A tryptophan stands out at this site, an aromatic surface among loops crowded with arginines. The target is a DUF4326 domain-containing protein from bacteria, and the binder is an 89-residue minibinder. Structures and outcomes alike are computed, not measured: every verdict on binding here is a prediction drawn from a modelled interface.

Target sequence: MTAPRRVQRTRKAGQPGIPDGARYVGRPTRWGNPFRISHDRRGPVVHCPDGSELFGFADDANARDWAVAEFRVWIREPEQADLLAAARRALAGRDLACWCAVPAEGEPDHCHAAVLLQISNSPAEASS

Starting binder sequence: DKDDLYEMILKAIDQSYIELGEEGQKNKEAVIKLTTKILAELVEGLDEDKAFAYVKKNALKEESDEEFDESLMLGFGKFIQKHLEEMAQ

In silico complex, binder last:
């Protein structure tokens, strides 16, 4: 399949950080996951766009999965209609870059960029 | 627009890392300075010294590469957006 892919933004000497043709979808761009994760003595903390905080996660992977799951619901809410429409116009057909490691083939991608990739290129949600 | 602005800034950041090479890119102030110079060549009338100072103020606090690069994008984005709005008036 020649479908657009999720790619990694990196910092390697002598190489561009963003693969050619890819769109970076992390912070501070409008495509970034607003469910931001920080760390303090409570462990991982998810900061929600409504100002609330969630903690008590088992580990970083658990918090990250939570933040991505919440992003998936959040981006489809009516309040995000303009952002969703913009994502479908701007991101469809493009590789999407984020700092997150790209999963091995067949493994789930634990990055919000995977949500954007699906939404922007879904046959049911895109005009094809 | 703002999405196009971030694309320009990202390319300037990447060019800075390429030009500075492995050893030079460890110097975060040098990364900011070269990125500022590149952007000043692309953006008419940009005050290089003021842009550098504005971005450096917050960027040198960041400890990770991701947070550092995010700070550069945010700082340059804000400074250049304001500059472009002023030029349009």
């Amino acid at each position: 399949m020649t479908a657009p892919r999720r790619v990694q933004r990196t910092r390697k000497a002598g190489q561009p950080g963003i693969p050619d043709g890819a769109r970076y979808v992390g912070r501070p761009t409008r495509w970034g996951n607003p469910f931001r994760i920080s760390h303090d003595r409570r462990g991982p903390v998810v900061h929600c766009p409504d100002g609330s905080e969630l903690f008590g996660f088992a580990d970083d992977a658990n918090a990250r999965d939570w933040a991505v799951a919440e992003f998936r619901v959040w981006i489809r809410e009516p309040e995000q209609a303009d952002l969703l429409a913009a994502a479908r116009r701007a991101l469809a057909g493009r590789d999407l870059a984020c700092w997150c490691a790209v999963p091995a083939e067949g493994e789930p991608d634990h990055c919000h960029a995977a949500v954007l990739l699906q939404i922007s290129n879904s046959p049911a949600e895109a005009s094809s | 627009d703002k999405d196009d602005l971030y694309e320009m800034i990202l390319k300037a950041i990447d060019q800075s890392y390429i030009e500075l090479g492995e050893e030079g890119q460890k110097n975060k102030e040098a990364v900011i300075k070269l990125t500022t110079k590149i952007l000043a060549e692309l953006v008419e009338g940009l005050d290089e010294d003021k842009a550098f100072a504005y971005v450096k103020k917050n960027a040198l606090k960041e400890e990770s590469d991701e947070e550092f690069d995010e700070s550069l994008m945010l700082g340059f984005g804000k400074f250049i957006q304001k500059h472009l709005e002023e030029m349009a008036q």

The tryptophan is target Trp99. Around it lie target Arg9, Arg11, Arg23, Arg27, Arg30 and Arg36, with Tyr24, Pro16 and Pro28 offering less polar patches. The binder meets them mainly through helix 1 and helix 5. Acids on both helices pair with arginines, while Leu10, Ile18, Met73 and Leu74 supply greasy contacts. Each trial below changes the parent sequence, meaning the best design so far.

### Trial 1: L10K

Leu10, on helix 1 of the binder, rests against target Tyr24. The substitution L10K swaps this greasy side chain for a long, positively charged one.

Under L10K, the interface with the target is predicted to become much weaker, so Leu10 stays. The model does not place Lys10 reliably, so its contacts cannot be read. A likely reason is that a positive charge is unwelcome on a surface so rich in arginine.

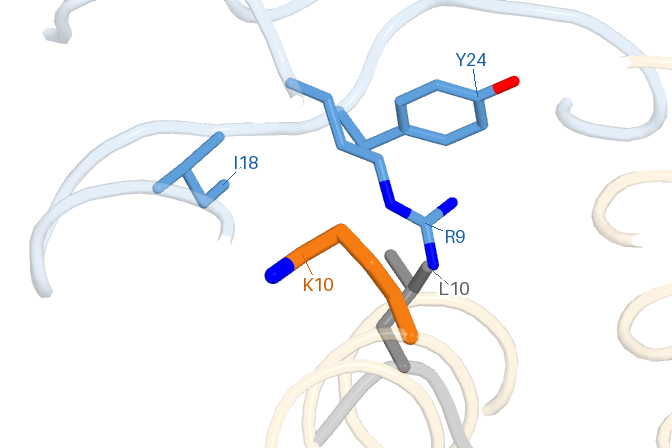
L10K, with the old side chain in gray, the new one in orange and target residues Arg9, Ile18 and Tyr24 in blue. Dashes in these pictures mark polar contacts in a single prediction; some don't hold up in repeat predictions, and the text doesn't count them.

### Trial 2: D3E/D65E

Asp3, near the start of helix 1, touches target Arg30 and forms a salt bridge with it. Asp65, on helix 5, lies against target Arg11. D3E/D65E lengthens both side chains and keeps both negative charges.

As a result of D3E/D65E, predicted affinity holds, and the parent sequence is kept. Glu3 still touches Arg30, now hydrogen-bonds to its backbone and also reaches Thr29. Glu65 gains a salt bridge with Arg11, while binder Glu70 loses its contact with Pro28. Conserved charge probably explains the small net effect.

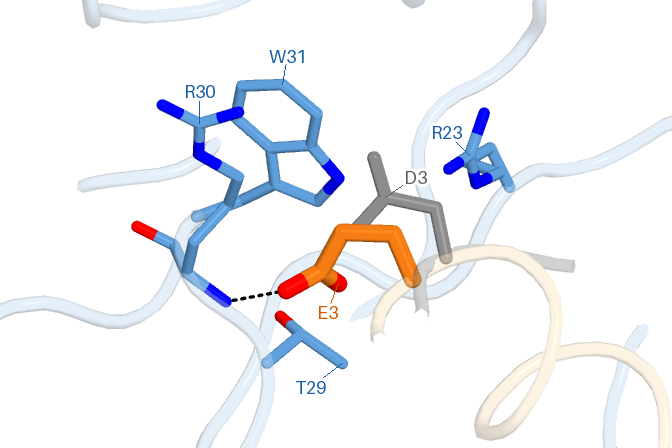
D3E beside target residues Arg23, Thr29, Arg30 and Trp31.

### Trial 3: L10D

Position 10 returns, with Leu10 again resting on target Tyr24. L10D introduces a short, negatively charged side chain.

The L10D variant's engagement with the target likely fades, by a large margin in the prediction, and Leu10 remains. Asp10 does form a salt bridge with target Arg9, and binder Glu7 gains one with Arg94. Yet the contact with Tyr24 is gone, and binder Asp14 loses its hydrogen bond to the backbone of Ile18. The new charge pairing apparently does not repay the lost greasy contact.

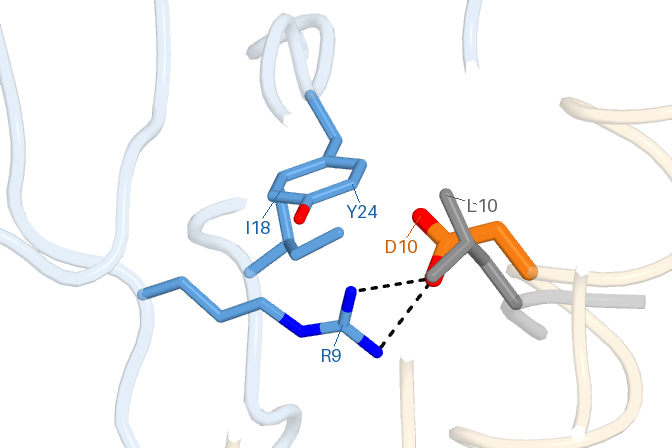
L10D beside target residues Arg9, Ile18 and Tyr24.

### Trial 4: D69W

Asp69, on helix 5, makes salt bridges with target Arg9 and Arg11 and also touches Trp99. D69W replaces the acid with a large aromatic ring.

With D69W in place, the binder is predicted to underperform the parent sequence, which carries on unchanged. Trp69 touches Arg11 and Trp99 but cannot form the salt bridges. Binder Asp14 picks up one with Arg9, while losing its contact with Pro16 and its hydrogen bond to the backbone of Gly17; Asp3 loses its salt bridge with Arg30. The missing negative charge is a plausible cause.

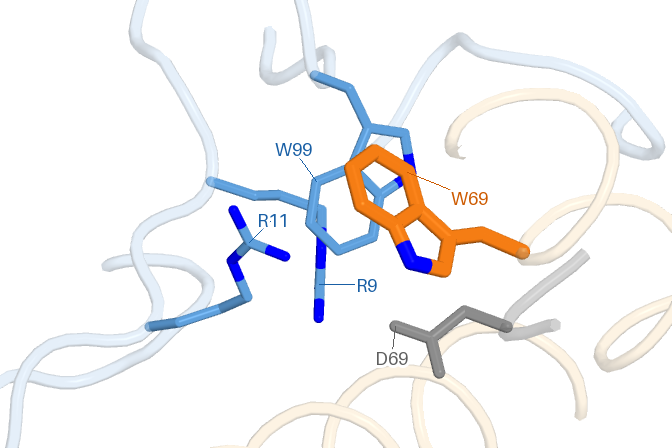
D69W beside target residues Arg9, Arg11 and Trp99.

### Trial 5: D69K

Asp69 is again the residue in question, paired with target Arg9 and Arg11 and touching Trp99. D69K reverses its charge.

For D69K, the predicted effect is strongly unfavorable for binding, and Asp69 is retained. No dependable placement emerges for Lys69, so no new contacts can be described. Repulsion between lysine and the nearby arginines is the likely problem.

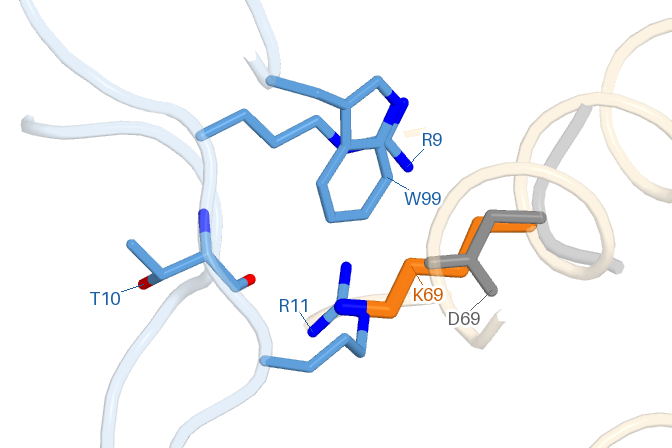
D69K laid onto the earlier design's pose, with target residues Arg9, Thr10, Arg11 and Trp99.

### Trial 6: D14P

Asp14, on helix 1, touches target Pro16 and hydrogen-bonds to the backbone of Gly17 and Ile18. D14P puts a rigid, uncharged residue there.

What D14P produces, where the target is concerned, is weaker predicted binding, and Asp14 stays. Pro14 still touches Pro16 but makes neither hydrogen bond, since its side chain has no group to form one; that loss may account for the result. Nearby, binder Ile18 trades its contact with Pro16 for one with Gly14, and Glu70 loses Pro28.

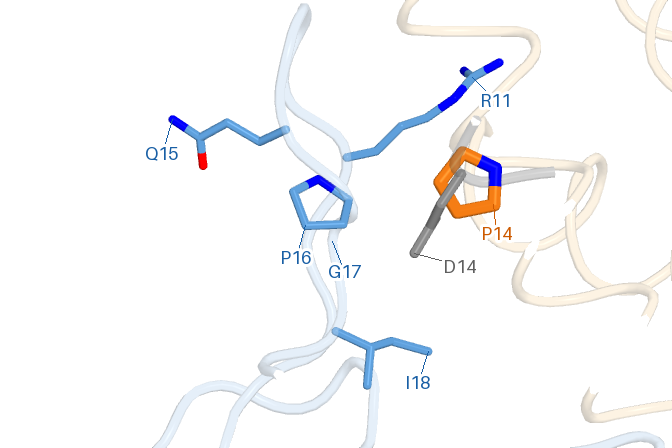
D14P beside target residues Arg11, Gln15, Pro16, Gly17 and Ile18.

### Trial 7: E22K

Glu22, on helix 2, touches target Ala13 at the edge of the contact area. E22K exchanges its negative charge for a positive one.

Under E22K, the interface with the target is predicted to become stronger, and Lys22 joins the parent sequence. The gain does not come with a better local contact: Lys22 only grazes Ala13. The listed contacts leave the improvement unexplained.

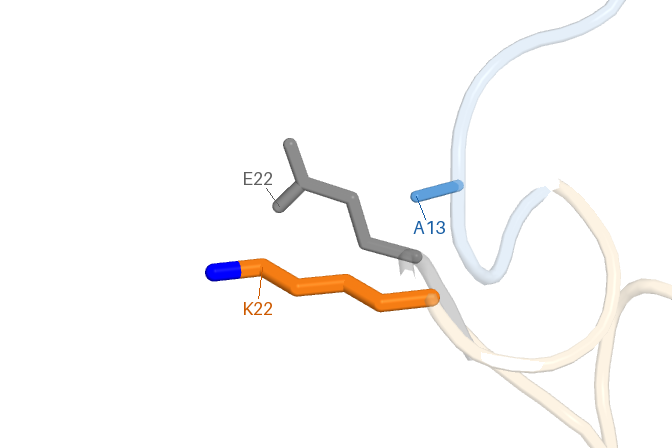
E22K beside target residue Ala13.

### Trial 8: I18K

Ile18, on helix 1, sits against target Gln15 and Pro16. I18K replaces a compact greasy side chain with a charged one.

As a result of I18K, predicted affinity decreases sharply, and Ile18 is kept. The model gives no trustworthy position for Lys18. Losing a nonpolar surface beside Pro16 is a reasonable explanation.

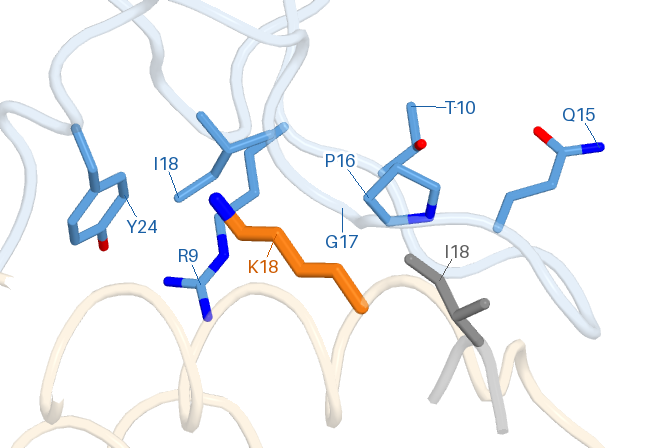
I18K laid onto the earlier design's pose, with target residues Arg9, Thr10, Gln15, Pro16, Gly17, Ile18 and Tyr24.

### Trial 9: M73F/L74V

Met73 and Leu74 are neighbors on helix 5. Met73 touches target Tyr24 and Pro28, and Leu74 touches Pro28. M73F/L74V makes the first side chain aromatic and the second smaller.

The M73F/L74V variant's engagement with the target likely fades, again by a large predicted margin, so both original residues remain. Neither new side chain is placed with confidence. Both are still nonpolar, so the fit of their shapes may matter, but the pair cannot show which change does the harm.

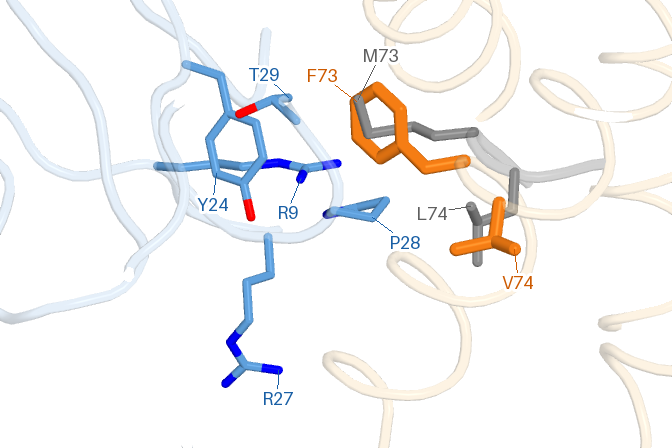
M73F/L74V beside target residues Arg9, Tyr24, Arg27, Pro28 and Thr29.

### Trial 10: I18H

Ile18 still rests on target Gln15 and Pro16. I18H offers a more polar ring in its place.

With I18H in place, the binder is predicted to underperform the parent sequence, and Ile18 stays. His18 makes only a slight contact with Gly14, and binder Asp14 loses its hydrogen bond to the backbone of target Ile18. A polar ring seems a poor substitute for a greasy side chain here.

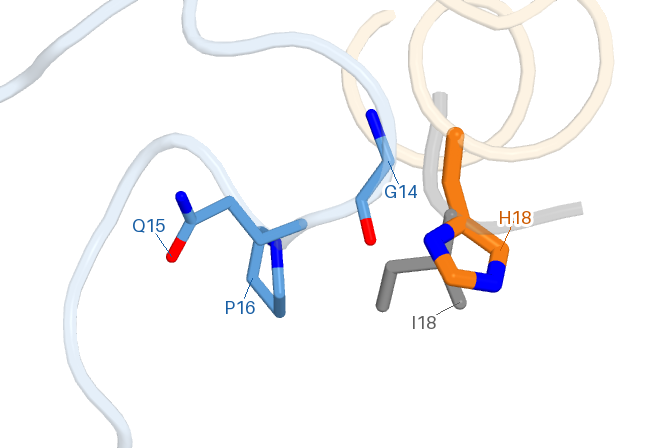
I18H beside target residues Gly14, Gln15 and Pro16.

### Trial 11: A53N

Ala53, on helix 4, has no lasting contact with the target. A53N adds a polar side chain at this remote position.

For A53N, the predicted effect is favorable for binding, and Asn53 is carried forward alongside Lys22. Asn53 does not touch the target either. Elsewhere, binder Leu10 gains contact with Arg9 and Asp14 gains a salt bridge with it, while Asp14 loses Pro16 and its hydrogen bond to the backbone of Ile18, and Asp69 no longer packs against Arg9. These mixed shifts do not explain the gain.

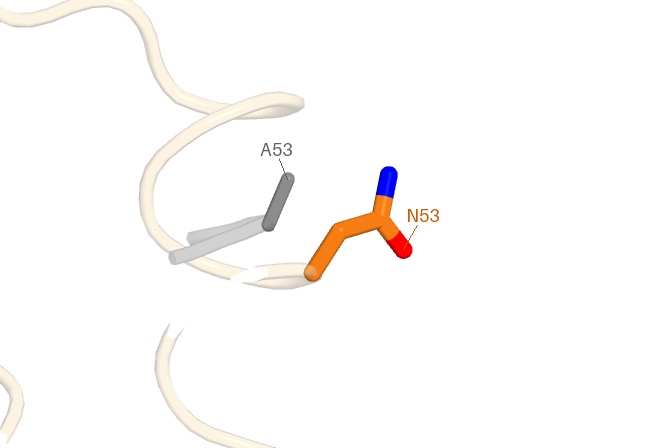
A53N, with no target residue close enough to be drawn.

### Trial 12: I18T

Ile18 continues to cover target Gln15 and Pro16. I18T gives a smaller side chain carrying a hydroxyl group.

What I18T produces, where the target is concerned, is much weaker predicted binding, and the parent sequence keeps Ile18. Thr18 meets Gln15 and Pro16 only lightly. Lys22 gains contact with Ala13, but Gln25 loses it, Leu10 loses Arg9, and Asp14 loses its salt bridge with Arg9. Reduced nonpolar surface is the probable weakness.

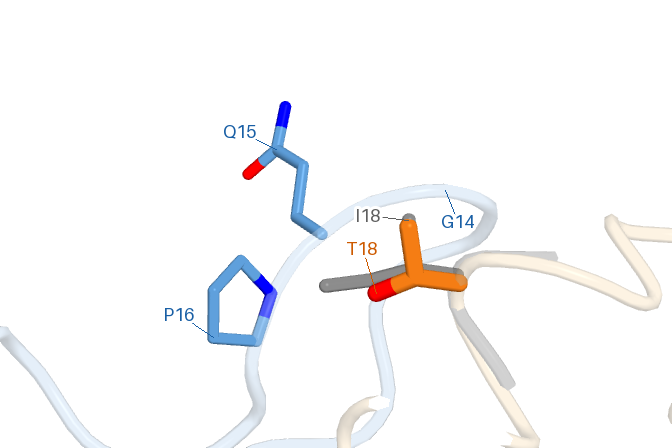
I18T beside target residues Gly14, Gln15 and Pro16.

### Trial 13: E7K

Glu7, on helix 1, touches target Arg23 and forms a salt bridge with it. E7K reverses the charge.

Under E7K, the interface with the target is predicted to become far weaker, so Glu7 remains. Lys7 still lies against Arg23, but like charges now face each other, which probably costs binding. Binder Asp3 shifts its salt bridge from Arg30 to Arg23 and hydrogen-bonds to Trp31; Gln25 loses Ala13, and Glu70 loses Pro28.

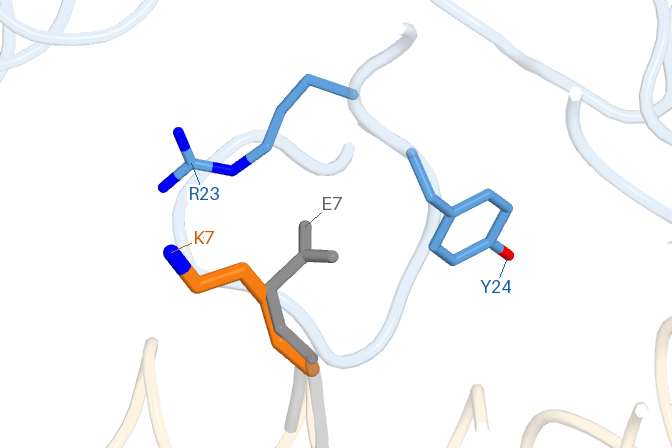
E7K beside target residues Arg23 and Tyr24.

### Trial 14: D3F/Y6T

Asp3 bonds to target Arg30 through a salt bridge and a hydrogen bond to its backbone. Tyr6, one turn along helix 1, touches Pro28 and Thr29. D3F/Y6T removes the acid and trims the aromatic residue.

As a result of D3F/Y6T, predicted affinity decreases greatly, and neither substitution is adopted. Phe3 has no steady target contact, and Thr6 only skims Thr29. Binder Asp4 forms a salt bridge with Arg23, and Asp14 regains Pro16 and the backbone of Ile18 but gives up its salt bridge with Arg9; Leu10 also loses Arg9. Lost charge and lost aromatic surface may both contribute, and this pair cannot separate them.

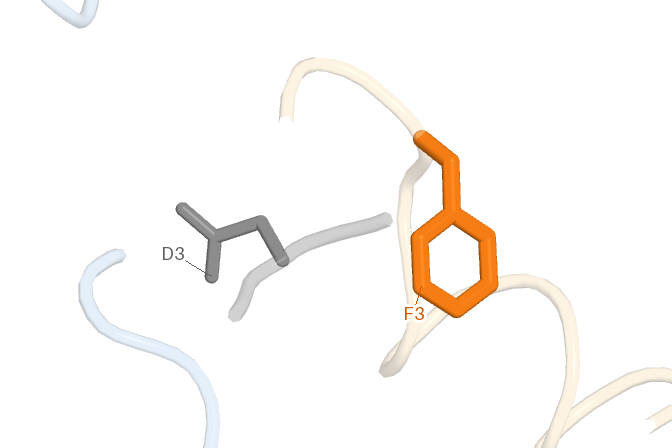
D3F, with the old binder laid onto the new pose and no target residue close enough to be drawn.

### Trial 15: E66K

Glu66, on helix 5, lies against target Trp99. E66K keeps a long side chain but makes it positive.

The E66K variant's engagement with the target likely fades, and Glu66 is kept. Lys66 still touches Trp99, so that contact alone is not enough; a positive charge probably suits this arginine-rich surface less well. Asp65 loses Trp99, while Asp14 and Leu10 lose their Arg9 contacts. Asp14 does recover Pro16 and the backbone of Ile18.

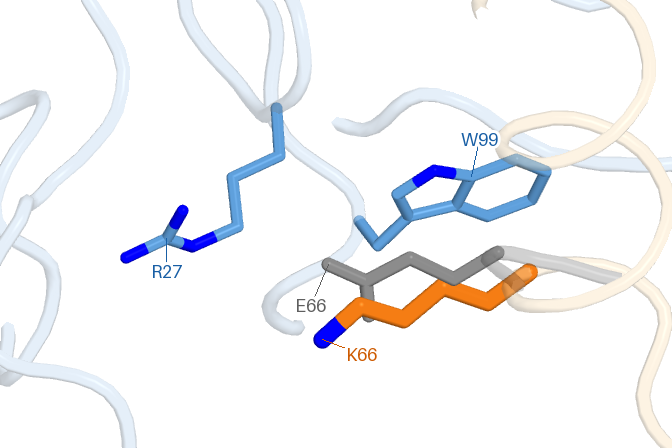
E66K beside target residues Arg27 and Trp99.

### Trial 16: E70W

Glu70, on helix 5, touches target Arg27 and Pro28 and forms a salt bridge with Arg27. E70W substitutes a bulky aromatic ring.

With E70W in place, the binder is predicted to underperform the parent sequence, which keeps Glu70. Trp70 still touches both residues, but the salt bridge is lost, a likely cost. The whole pose also shifts: Asp3 leaves Arg30, Tyr6 leaves Pro28 and Thr29, and new links form from Asp3's backbone and Asp4 to Arg23 and from Glu7 to Ile18.

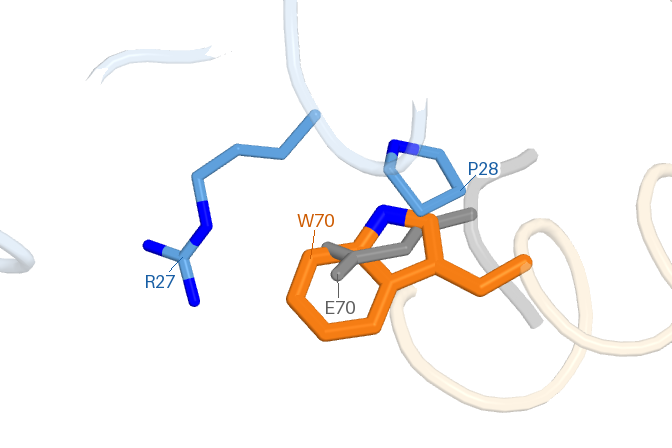
E70W beside target residues Arg27 and Pro28.

### Trial 17: K2I/Q25K

Lys2, at the start of helix 1, has no steady target contact. Gln25, on helix 2, touches target Ala13. K2I/Q25K makes the first residue greasy and the second positive.

For K2I/Q25K, the predicted effect is favorable for binding, and both substitutions enter the parent sequence. Ile2 still makes no steady contact. Lys25 keeps Ala13 and adds a hydrogen bond to the backbone of Arg11, which may help, though the pair does not isolate its share. Tyr17 gains a hydrogen bond to Arg11. Asp14 regains Pro16 and the backbone of Ile18 but loses salt bridges with Arg9 and Arg11, and Leu10 loses Arg9.

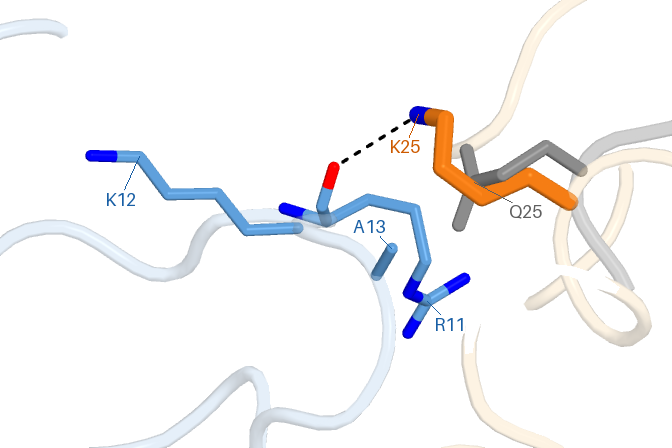
Q25K beside target residues Arg11, Lys12 and Ala13.

### What this target wants from a binder

The best design overall is the one from trial 17, carrying K2I, E22K, Q25K and A53N. It is predicted to bind far better than the starting design, with a confidently modelled interface.

Final binder sequence: DIDDLYEMILKAIDQSYIELGKEGKKNKEAVIKLTTKILAELVEGLDEDKAFNYVKKNALKEESDEEFDESLMLGFGKFIQKHLEEMAQ

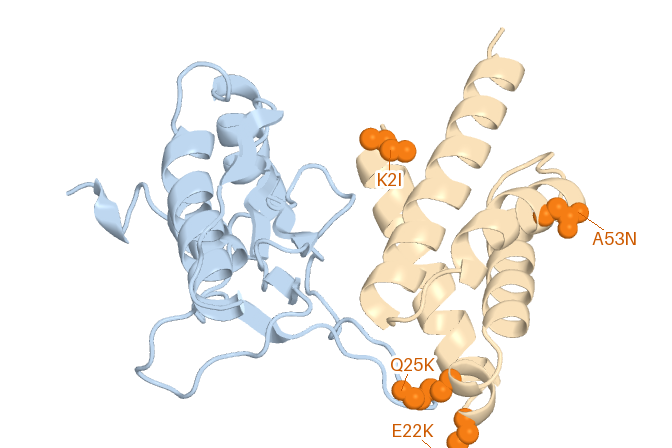
The whole final complex, with the target in pale blue, the binder in pale orange and the side chains that differ from the start as orange spheres.

The predictions favor acids facing the target's arginines. Glu7 pairs with Arg23, Asp69 with Arg9 and Arg11, and Glu70 with Arg27 and Arg36. Glu66 pairs with Arg27 while lying against Trp99. Lysine is predicted to hurt at 7, 66 and 69, and tryptophan at 69 and 70, even where contact survives. Position 3 seems to accept either acid, though D3E was tried only alongside D65E.

Between the charges, the predictions favor greasy side chains: leucine at 10 by Tyr24, and isoleucine at 18 by Gln15 and Pro16. Charged replacements fail at 10, and lysine, histidine and threonine all fall short at 18. Met73 and Leu74 look worth keeping, as does Tyr6, but each was changed only in a pair. Asp14 suits its place by bonding to the backbone of Gly17 and Ile18, which proline cannot do.

Positive charge is not excluded everywhere. On helix 2, Lys22 is predicted to help, and Lys25 belongs to a favorable pair. The gain from Asn53, away from the interface, is a reminder that contacts do not explain every prediction.